# Designing a minibinder for ribonuclease VapC

Target, ribonuclease VapC from Actinomycetota: MIALAASVLIAALDVRDAHHAAAAALPETHADRPFVIGPVNRAEILISPTRAGQLEEFVGALTAMGVVEPSFPADASMRLAELRVATGQRIPDCCVLLTAQQSGAAVASFDGRLRSAARDLGLAVLPDDEDPGVEV

Starting binder, 92 residues: MKKFYAVFYRDEKGKLKVALAEAENVEEVLKLFPNAEEVVELPSKATMRRIAWAFVREFGLDGDQINGAEVAKATEEEWEKYKEIVKEILSQ

The predicted pose of the binder on its target:
């Protein structure tokens, strides 16, 4: 499984994004692996379609793309607080980390701080460090 | 045992559409999509997902594949692009 930061999904779908080529390669390279996105991170992606009156269409597209939303665990608030303190990440990125831990997933991000936090927690990170779009 | 399909059909408004479906056989697909004009069997769920990502990437974030507003000519061009995407991915 691959847990998506919201910015990675947006970059994969927007040819103007500086990370587009690297983000778009993830579903090509890892098509046999499910993609997961936490409720908070999915909400971030759904704001623009909601304003445009196209929420249902975009939700259908995410389903067809194999991007699923696992529920948060019952103790999510406590675990997010622990992640915030342990990693210093903002809550939306803590949601990515929690989703990855809960799903046994690699973390997909271009943000060097989130990538480092994920590795410190023992999580795999995508894309690999050799990609030119990756922050250190 | 489920199989995977790309289904090319017209919706109630006459808009050319593509669906990605799981079904036991083509007969079940035709019950779900009685107006199907072409049904392509896909080798795997992973192939179906690659096609879905390529469709959304080609046609943008608005998810507008079910919209019938710019009807026949632009829709036919999109239809042919959908078919090209499916053919190219199947050739990999």
């Amino acid at each position: 499984m691959i847990a998506l930061a919201a910015s990675v999904l947006i970059a994969a779908l927007d040819v103007r994004d500086a990370h587009h080529a690297a983000a778009a390669a993830l579903p090509e390279t890892h098509a046999d692996r499910p993609f997961v996105i936490g409720p908070v991170n999915r909400a971030e992606i759904l704001i623009s379609p909601t304003r445009a009156g196209q929420l249902e269409e975009f939700v259908g597209a995410l389903t067809a793309m194999g991007v699923v939303e696992p529920s948060f665990p019952a103790d999510a608030s406590m675990r997010l607080a622990e992640l915030r303190v342990a990693t210093g990440q903002r809550i939306p990125d803590c949601c990515v980390l929690l989703t990855a831990q809960q799903s046994g997933a690699a973390v997909a991000s271009f943000d060097g701080r989130l990538r480092s936090a994920a590795r410190d927690l023992g999580l795999a990170v995508l894309p690999d460090d050799e990609d030119p779009g990756v922050e250190v | 045992m489920k199989k995977f399909y790309a289904v090319f059909y017209r919706d109630e408004k006459g808009k050319l559409k593509v669906a990605l479906a799981e079904a036991e056989n083509v007969e079940e697909v035709l019950k779900l999509f009685p107006n199907a004009e072409e049904v392509v069997e896909l080798p795997s769920k992973a192939t179906m997902r690659r096609i879905a990502w390529a469709f959304v990437r080609e046609f943008g974030l608005d998810g507008d594949q079910i919209n019938g507003a710019e009807v026949a000519k632009a829709t036919e061009e999109e239809w042919e692009k959908y078919k090209e995407i499916v053919k190219e991915i199947l050739s990999q």

The target site combines nonpolar helical residues, including Leu9, Leu13, Pro27, Phe58, Ala61, Ala64 and Met65, with the acidic Glu28 and Glu57 and a loop running from Ala31 to Phe35. All structures and effects on binding here are a prediction model's estimates, and none has been measured.

Each step mutates the binder and compares it with the running best, initially the starting design. Mutations carry forward only where stated.

## Step 1

What follows from Arg57 to Leu in helix 2 and Gly63 to His in the loop after it?

Result: The pair is predicted to be deleterious. Neither this variant nor the starting design is placed reliably on the target, so contacts cannot explain why.

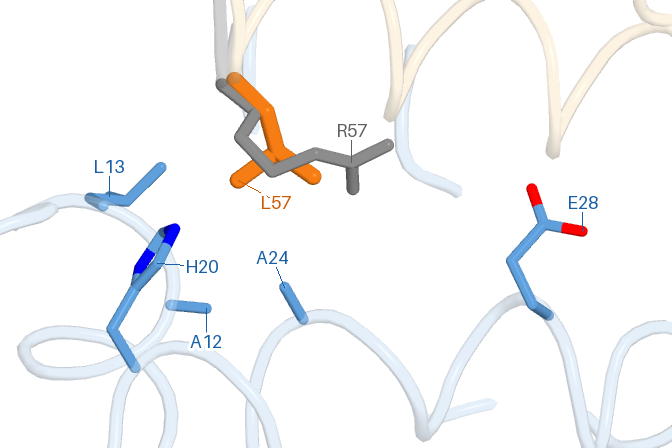
Arg57 to Leu, with the old side chain gray, the new one orange, and target residues including Leu13 and His20 blue. These views use one predicted model apiece and draw its polar contacts as dashes; the discussion ignores those that don't recur across predictions.

## Step 2

How does the binder fare with Ala52 to Phe and Trp53 to Leu, both in helix 2?

Result: Predicted binding is weaker. Aromatic bulk moves one position along the helix, but with the binding geometry still uncertain, the cause is unclear.

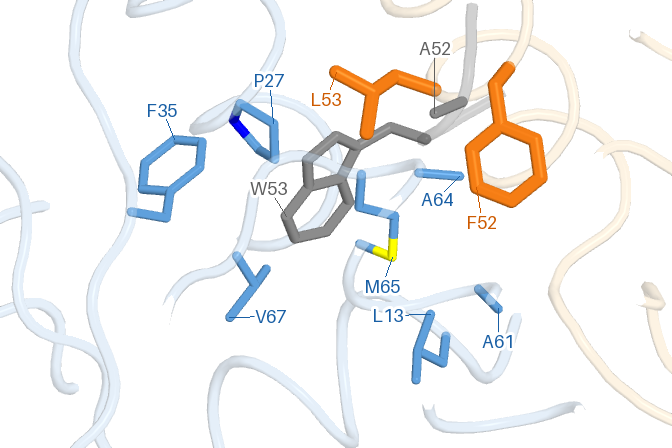
Ala52 to Phe and Trp53 to Leu, with target Pro27, Phe35 and Met65.

## Step 3

What do Asp62 to Leu in the loop and Glu70 to Phe in strand 5 do?

Result: The modelled interaction gets much stronger, and both mutations enter the running best. The binder now has a defined position, with Leu62 against target Gln54, Glu57 and Phe58, and Phe70 against target Gly60, Ala61 and Ala64. Nonpolar side chains probably suit this surface better than carboxylates, which are costly to bury and could repel Glu57. Neither mutation can be credited alone.

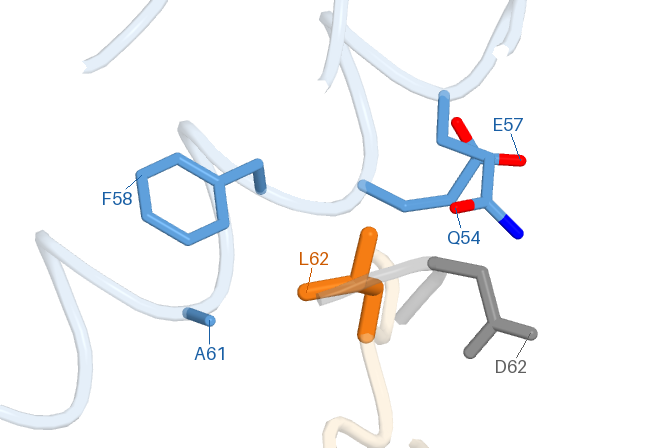
Asp62 to Leu beside target Gln54, Glu57 and Phe58, with the old binder laid onto the new pose.

## Step 4

What happens with Ala46 to Thr and Arg49 to Trp in helix 2?

Result: This variant comes out far behind in the prediction. Residue 49 leaves target Gly66 for Leu9 and Pro27 while keeping Met65, and residue 46 moves from target Ala31 to Ala12, Ala24 and Glu28. Binder Gly63 also loses its backbone hydrogen bond to target Glu57, suggesting that the larger side chains displace the binder.

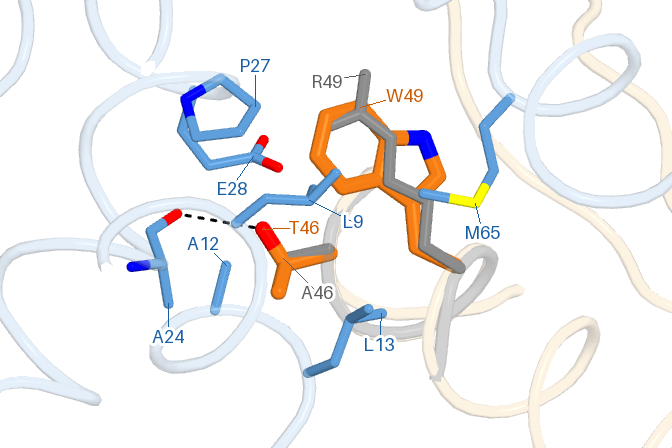
Ala46 to Thr and Arg49 to Trp near target Leu9, Ala24 and Pro27, with the old binder laid onto the new pose.

## Step 5

How do Arg49 to Lys and Arg57 to Ser in helix 2 affect the design?

Result: It is predicted to bind more tightly and becomes the running best. Arg49 lay against target Met65 and Gly66, whereas Lys49 touches Ala31, Phe35 and Met65 and hydrogen-bonds to the backbone of Ala31 and Arg33. Ser57 only grazes the target, giving up arginine's packing against Leu13 and His20. Lysine's amine suits exposed loop carbonyls, though either mutation could drive the gain.

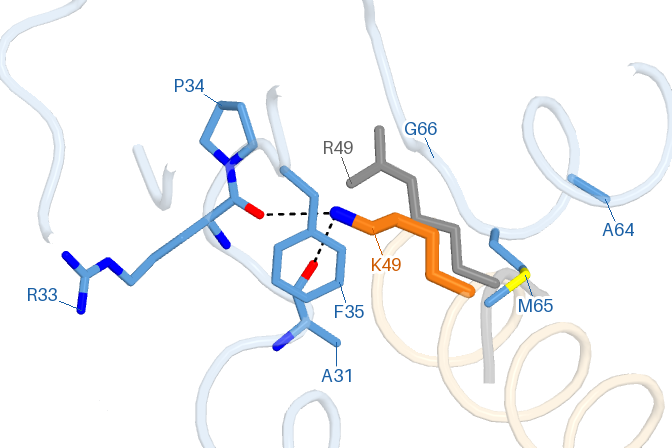
Arg49 to Lys, with target Ala31, Arg33, Phe35 and Met65.

## Step 6

What comes of Ala52 to Leu in helix 2 and Leu62 to Pro in the loop?

Result: Predicted binding is much weaker. Ala52 had rested on target Ala64, and Leu62 on target Gln54, Glu57 and Phe58, but the binder now has no reliable placement. Leucine may crowd position 52, or proline may distort the loop.

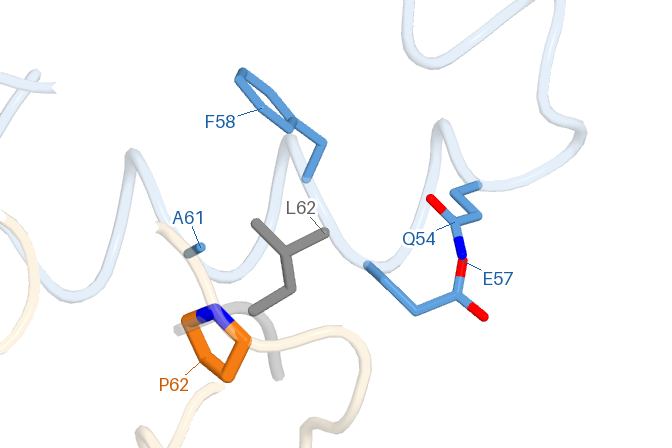
Leu62 to Pro, with target Gln54, Glu57 and Phe58.

## Step 7

What if Lys49 to Arg in helix 2 accompanies Gly63 to Leu in the loop?

Result: The combination is predicted to be strongly deleterious. This time Arg49 does hydrogen-bond to the target loop, while Leu63 keeps the backbone bond to target Glu57 and adds contact with Ala61. Binder Gln65, however, loses its hydrogen bond to target Gly60 and its packing against Thr63. That may contribute, but hardly explains so large a drop.

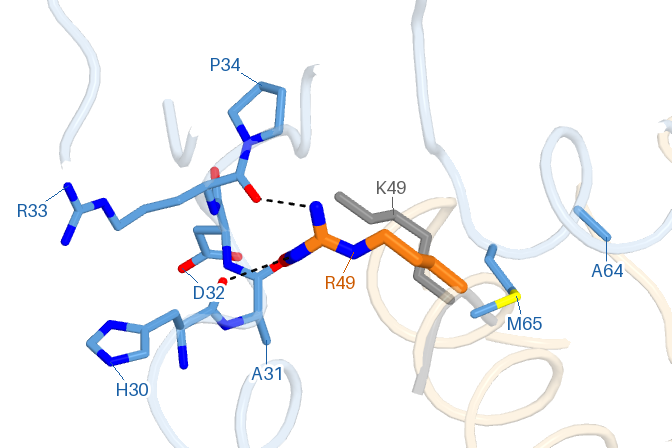
Lys49 to Arg, with target His30, Ala31, Arg33 and Met65.

## Step 8

What is the effect of Gly63 to Ser in the loop and Gln65 to Ile in strand 4?

Result: The modelled interaction gets much weaker. Ser63 still hydrogen-bonds to the backbone of target Glu57. Ile65 touches target Gly60 but lacks glutamine's hydrogen bond there and its contact with Thr63, so a branched nonpolar side chain may fit poorly.

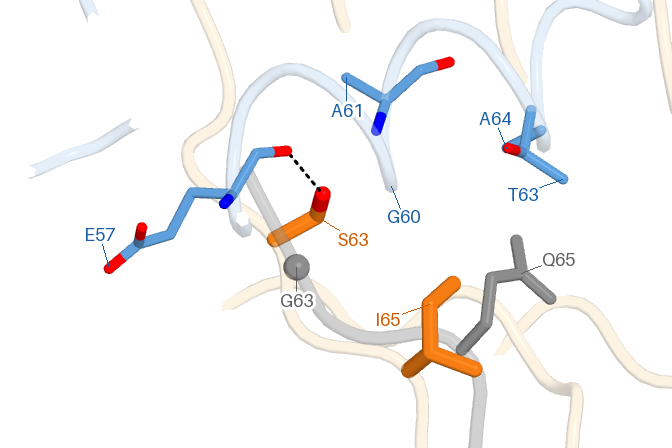
Gly63 to Ser and Gln65 to Ile, with target Glu57, Gly60 and Thr63.

## Step 9

How do Lys49 to Asn in helix 2 and Gly63 to Phe in the loop fare?

Result: Together they are predicted to be about neutral. The shorter Asn49 touches target Met65 and Gly66 but loses the hydrogen bonds to the target loop. Phe63 trades the backbone bond to target Glu57 for packing against Ala61 and Ala64. Gains and losses may cancel.

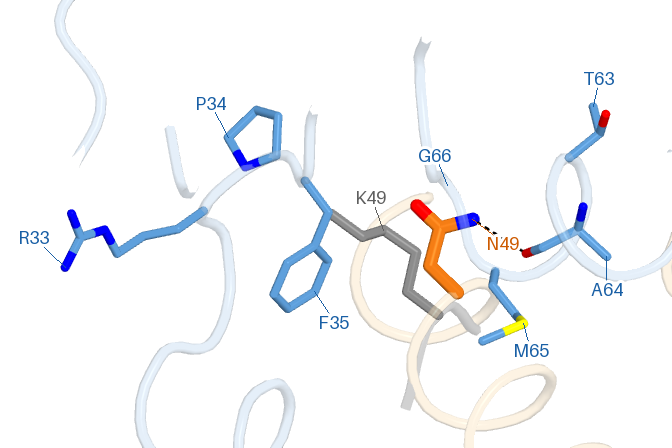
Lys49 to Asn, with target Arg33, Met65 and Gly66.

## Step 10

What follows from Lys49 to Leu in helix 2 and Leu62 to Phe in the loop?

Result: The variant is predicted to bind far more weakly. Leu49 has no amine to offer the target loop and retains only Met65. Phe62 meets the same target residues as leucine, so any cost there may be a matter of shape.

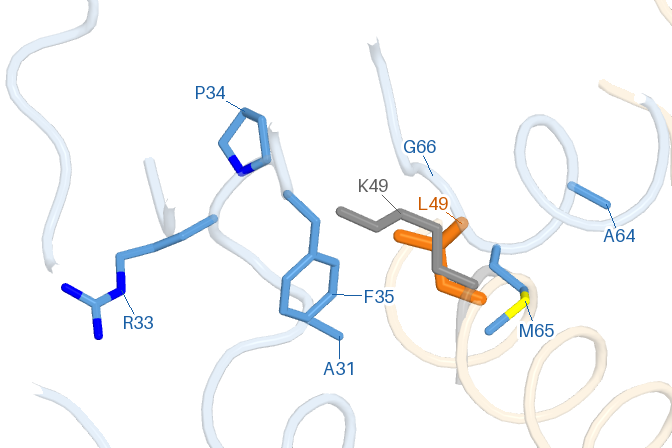
Lys49 to Leu, with target Ala31, Arg33 and Met65.

## Step 11

What do Lys49 to Gln in helix 2 and Gln65 to Thr in strand 4 do?

Result: They leave the design far behind in the prediction. Gln49 contacts target Met65 and Gly66 without bonding to the loop, and binder Ala46 and Arg50 also lose target Ala31. Thr65 merely brushes target Gly60. Polarity alone seems insufficient without the reach and geometry of the former side chains.

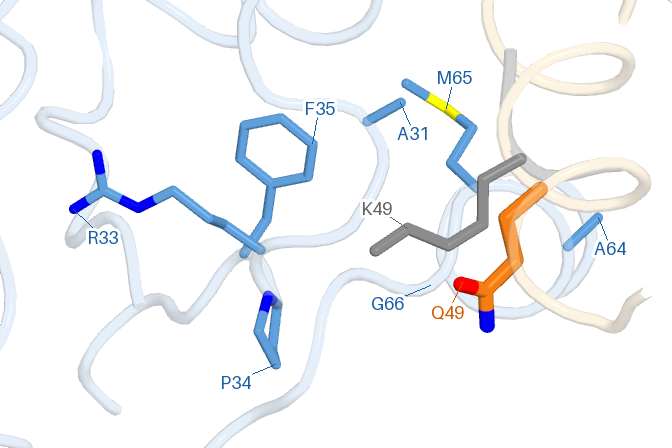
Lys49 to Gln, with target Ala31, Met65 and Gly66.

## Step 12

What happens with Ala52 to Val in helix 2 and Leu62 to Val in the loop?

Result: Predicted binding is far weaker. Val52 adds target Met65 to its Ala64 contact, but Val62 no longer reaches target Gln54, and binder Gln65 loses target Thr63. Valine may be too short at 62, or too bulky and unfavorable to the helix at 52.

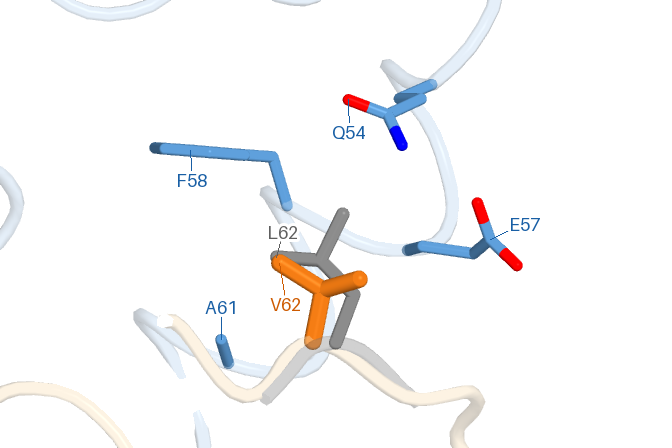
Leu62 to Val, with target Gln54, Glu57 and Phe58.

## Step 13

How does the binder respond to Trp53 to Phe and Glu58 to Arg in helix 2?

Result: The modelled interaction is essentially unchanged. Phe53 keeps target Ala12, Pro27 and Met65 and gains Leu13, but loses Leu9, Ala24, Phe35 and tryptophan's hydrogen bond to the Met65 backbone. Residue 58 hardly meets the target in either form. A salt bridge from binder Arg50 to target Glu28 may help offset the smaller ring.

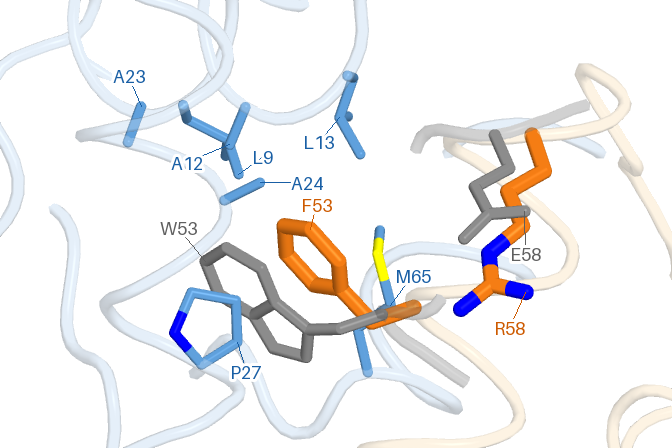
Trp53 to Phe and Glu58 to Arg, with target Ala12, Leu13, Pro27 and Met65.

## Step 14

What comes of Lys49 to Ile in helix 2 and Gly63 to Lys in the loop?

Result: The pair is predicted to be highly deleterious. Ile49 sits by target Met65 and Gly66 without lysine's hydrogen bonds. Lys63 touches target Glu57 but loses the backbone bond, and binder Leu62 leaves its patch altogether, suggesting that the binder's loop shifts.

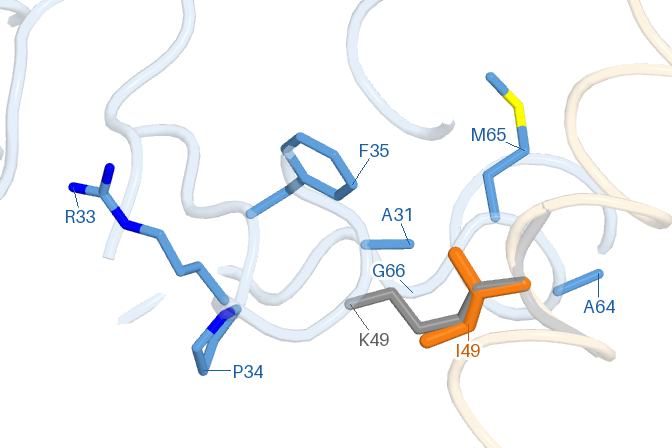
Lys49 to Ile, with target Ala31, Met65 and Gly66.

## Step 15

What is the effect of Arg50 to Trp in helix 2 and Leu62 to Tyr in the loop?

Result: This design comes out behind in the prediction. Trp50 keeps target Pro27 and Glu28 but loses Ala31, Tyr62 keeps leucine's partners, and binder Ser57 gains a hydrogen bond to target Ala12. Removing a positive charge near Glu28 or fitting a ring at 62 could be responsible.

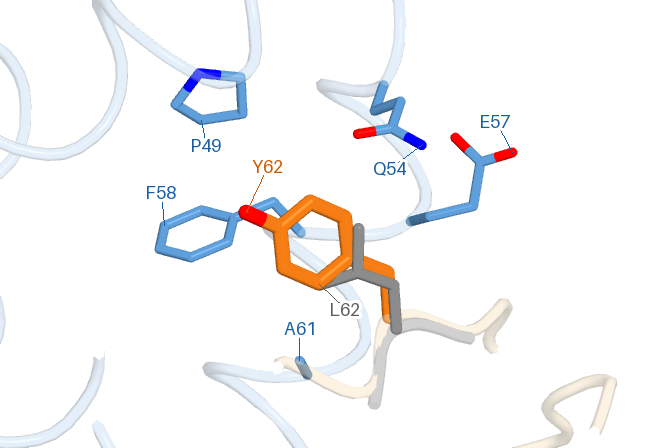
Leu62 to Tyr, with target Gln54, Glu57 and Phe58.

## Step 16

What if Ala52 to Leu in helix 2 accompanies Leu62 to Lys in the loop?

Result: The modelled interaction gets far weaker. The binder no longer settles into a dependable position. Leu52 may not fit where alanine met target Ala64, and Lys62 brings charge to where leucine met target Phe58.

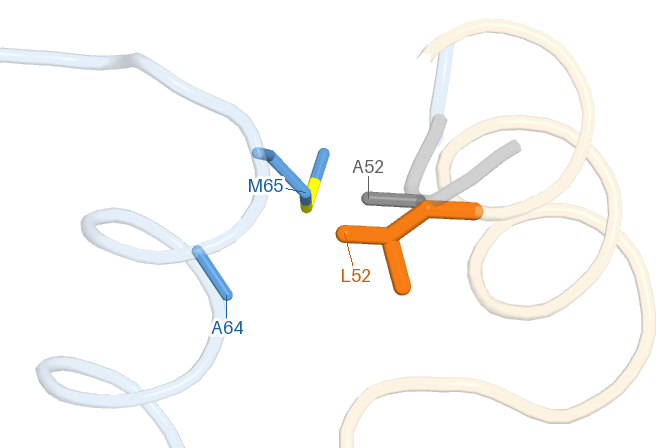
Ala52 to Leu, with target Ala64 and Met65.

## Step 17

How do Lys49 to Ala and Trp53 to Tyr in helix 2 fare?

Result: The binder is predicted to bind much more weakly, and its placement becomes uncertain. Alanine cannot reach the target loop, and tyrosine brings a hydroxyl to tryptophan's nonpolar surroundings. Both former residues met target Phe35 and Met65, so changing them together may remove an anchor.

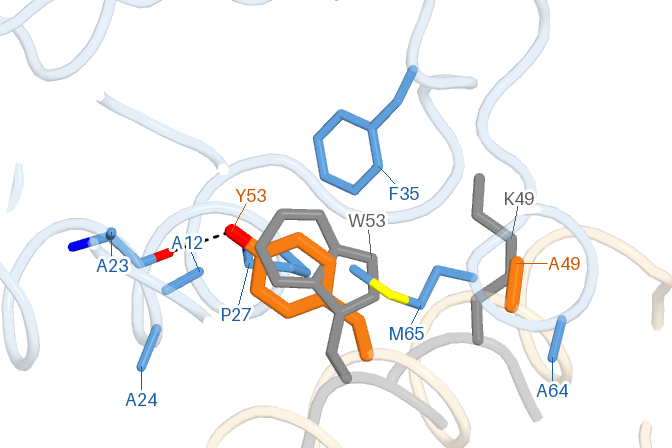
Lys49 to Ala and Trp53 to Tyr, with target Pro27, Phe35 and Met65.

## Step 18

What do Leu61 to Ala and Gly63 to Phe, both in the loop, do?

Result: They are predicted to be beneficial and join the running best. Phe63 keeps the backbone bond to target Glu57 and covers Gly60, Ala61 and Ala64, small residues that leave room for a ring. Residue 61 only grazes target Ala61 before and after, while binder Gln65 swaps its hydrogen bond to target Gly60 for packing. The ring plausibly helps, but its effect is not isolated.

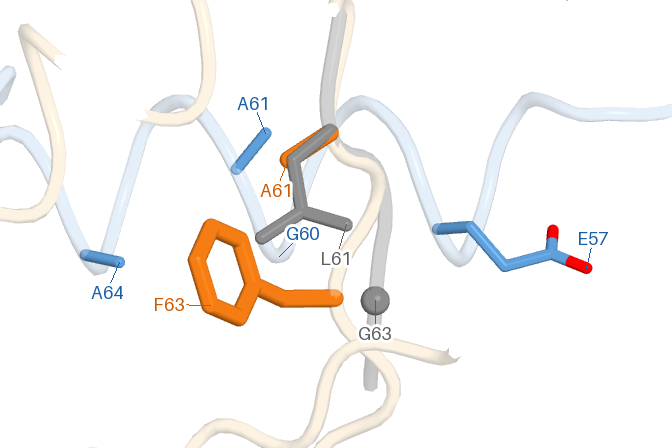
Leu61 to Ala and Gly63 to Phe, with target Glu57, Gly60, Ala61 and Ala64.

## Step 19

What follows from Leu62 to Phe in the loop and Gln65 to Val in strand 4?

Result: Predicted binding is much weaker. Phe62 retains target Gln54, Glu57 and Phe58, while Val65 loses hold of target Gly60. Either mutation could be at fault, since earlier variants with a ring at 62 or a short, branched residue at 65 also fell behind.

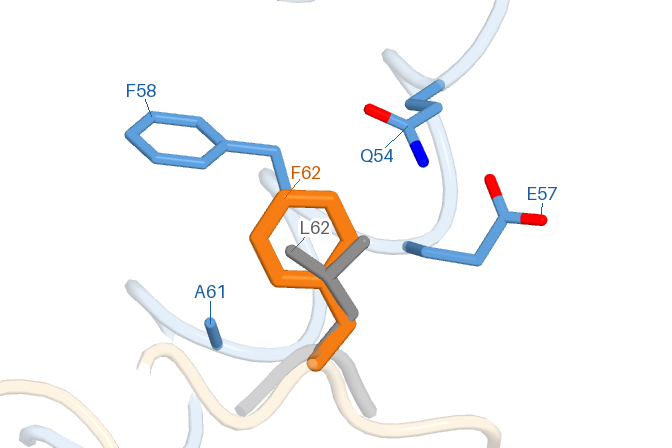
Leu62 to Phe, with target Gln54, Glu57 and Phe58.

## What this target wants from a binder

The overall best comes from step 18 and is far ahead of the start in the prediction. It carries Arg49 to Lys, Arg57 to Ser, Leu61 to Ala, Asp62 to Leu, Gly63 to Phe and Glu70 to Phe.

Its sequence: MKKFYAVFYRDEKGKLKVALAEAENVEEVLKLFPNAEEVVELPSKATMKRIAWAFVSEFGALFDQINGAFVAKATEEEWEKYKEIVKEILSQ

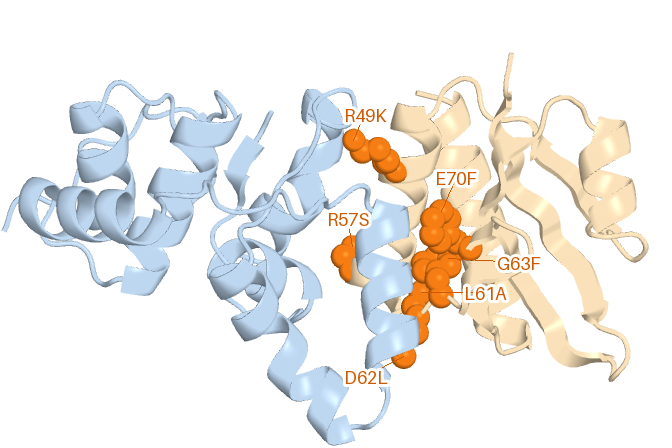
The final complex, with the target pale blue, the binder pale orange, and side chains that differ from the start as orange spheres.

In binder helix 2, the predictions favor lysine at 49 to reach the target loop's backbone, a small alanine at 52 against target Ala64, and an aromatic residue at 53 by target Pro27 and Met65. Tryptophan fills that role, although one phenylalanine variant does about as well. Binder Ala46, Arg50 and Val56 extend this face.

Along the target helix from Gln54 to Ala64, they favor nonpolar cover from binder Leu62, Phe63 and Phe70, with Gln65 alongside.

They disfavor acids at binder positions 62 and 70, nonpolar residues at 49, extra bulk at 52, isoleucine, threonine or valine at 65, and every replacement tried for Leu62. Because all mutations came in pairs, these preferences for single positions remain inferences.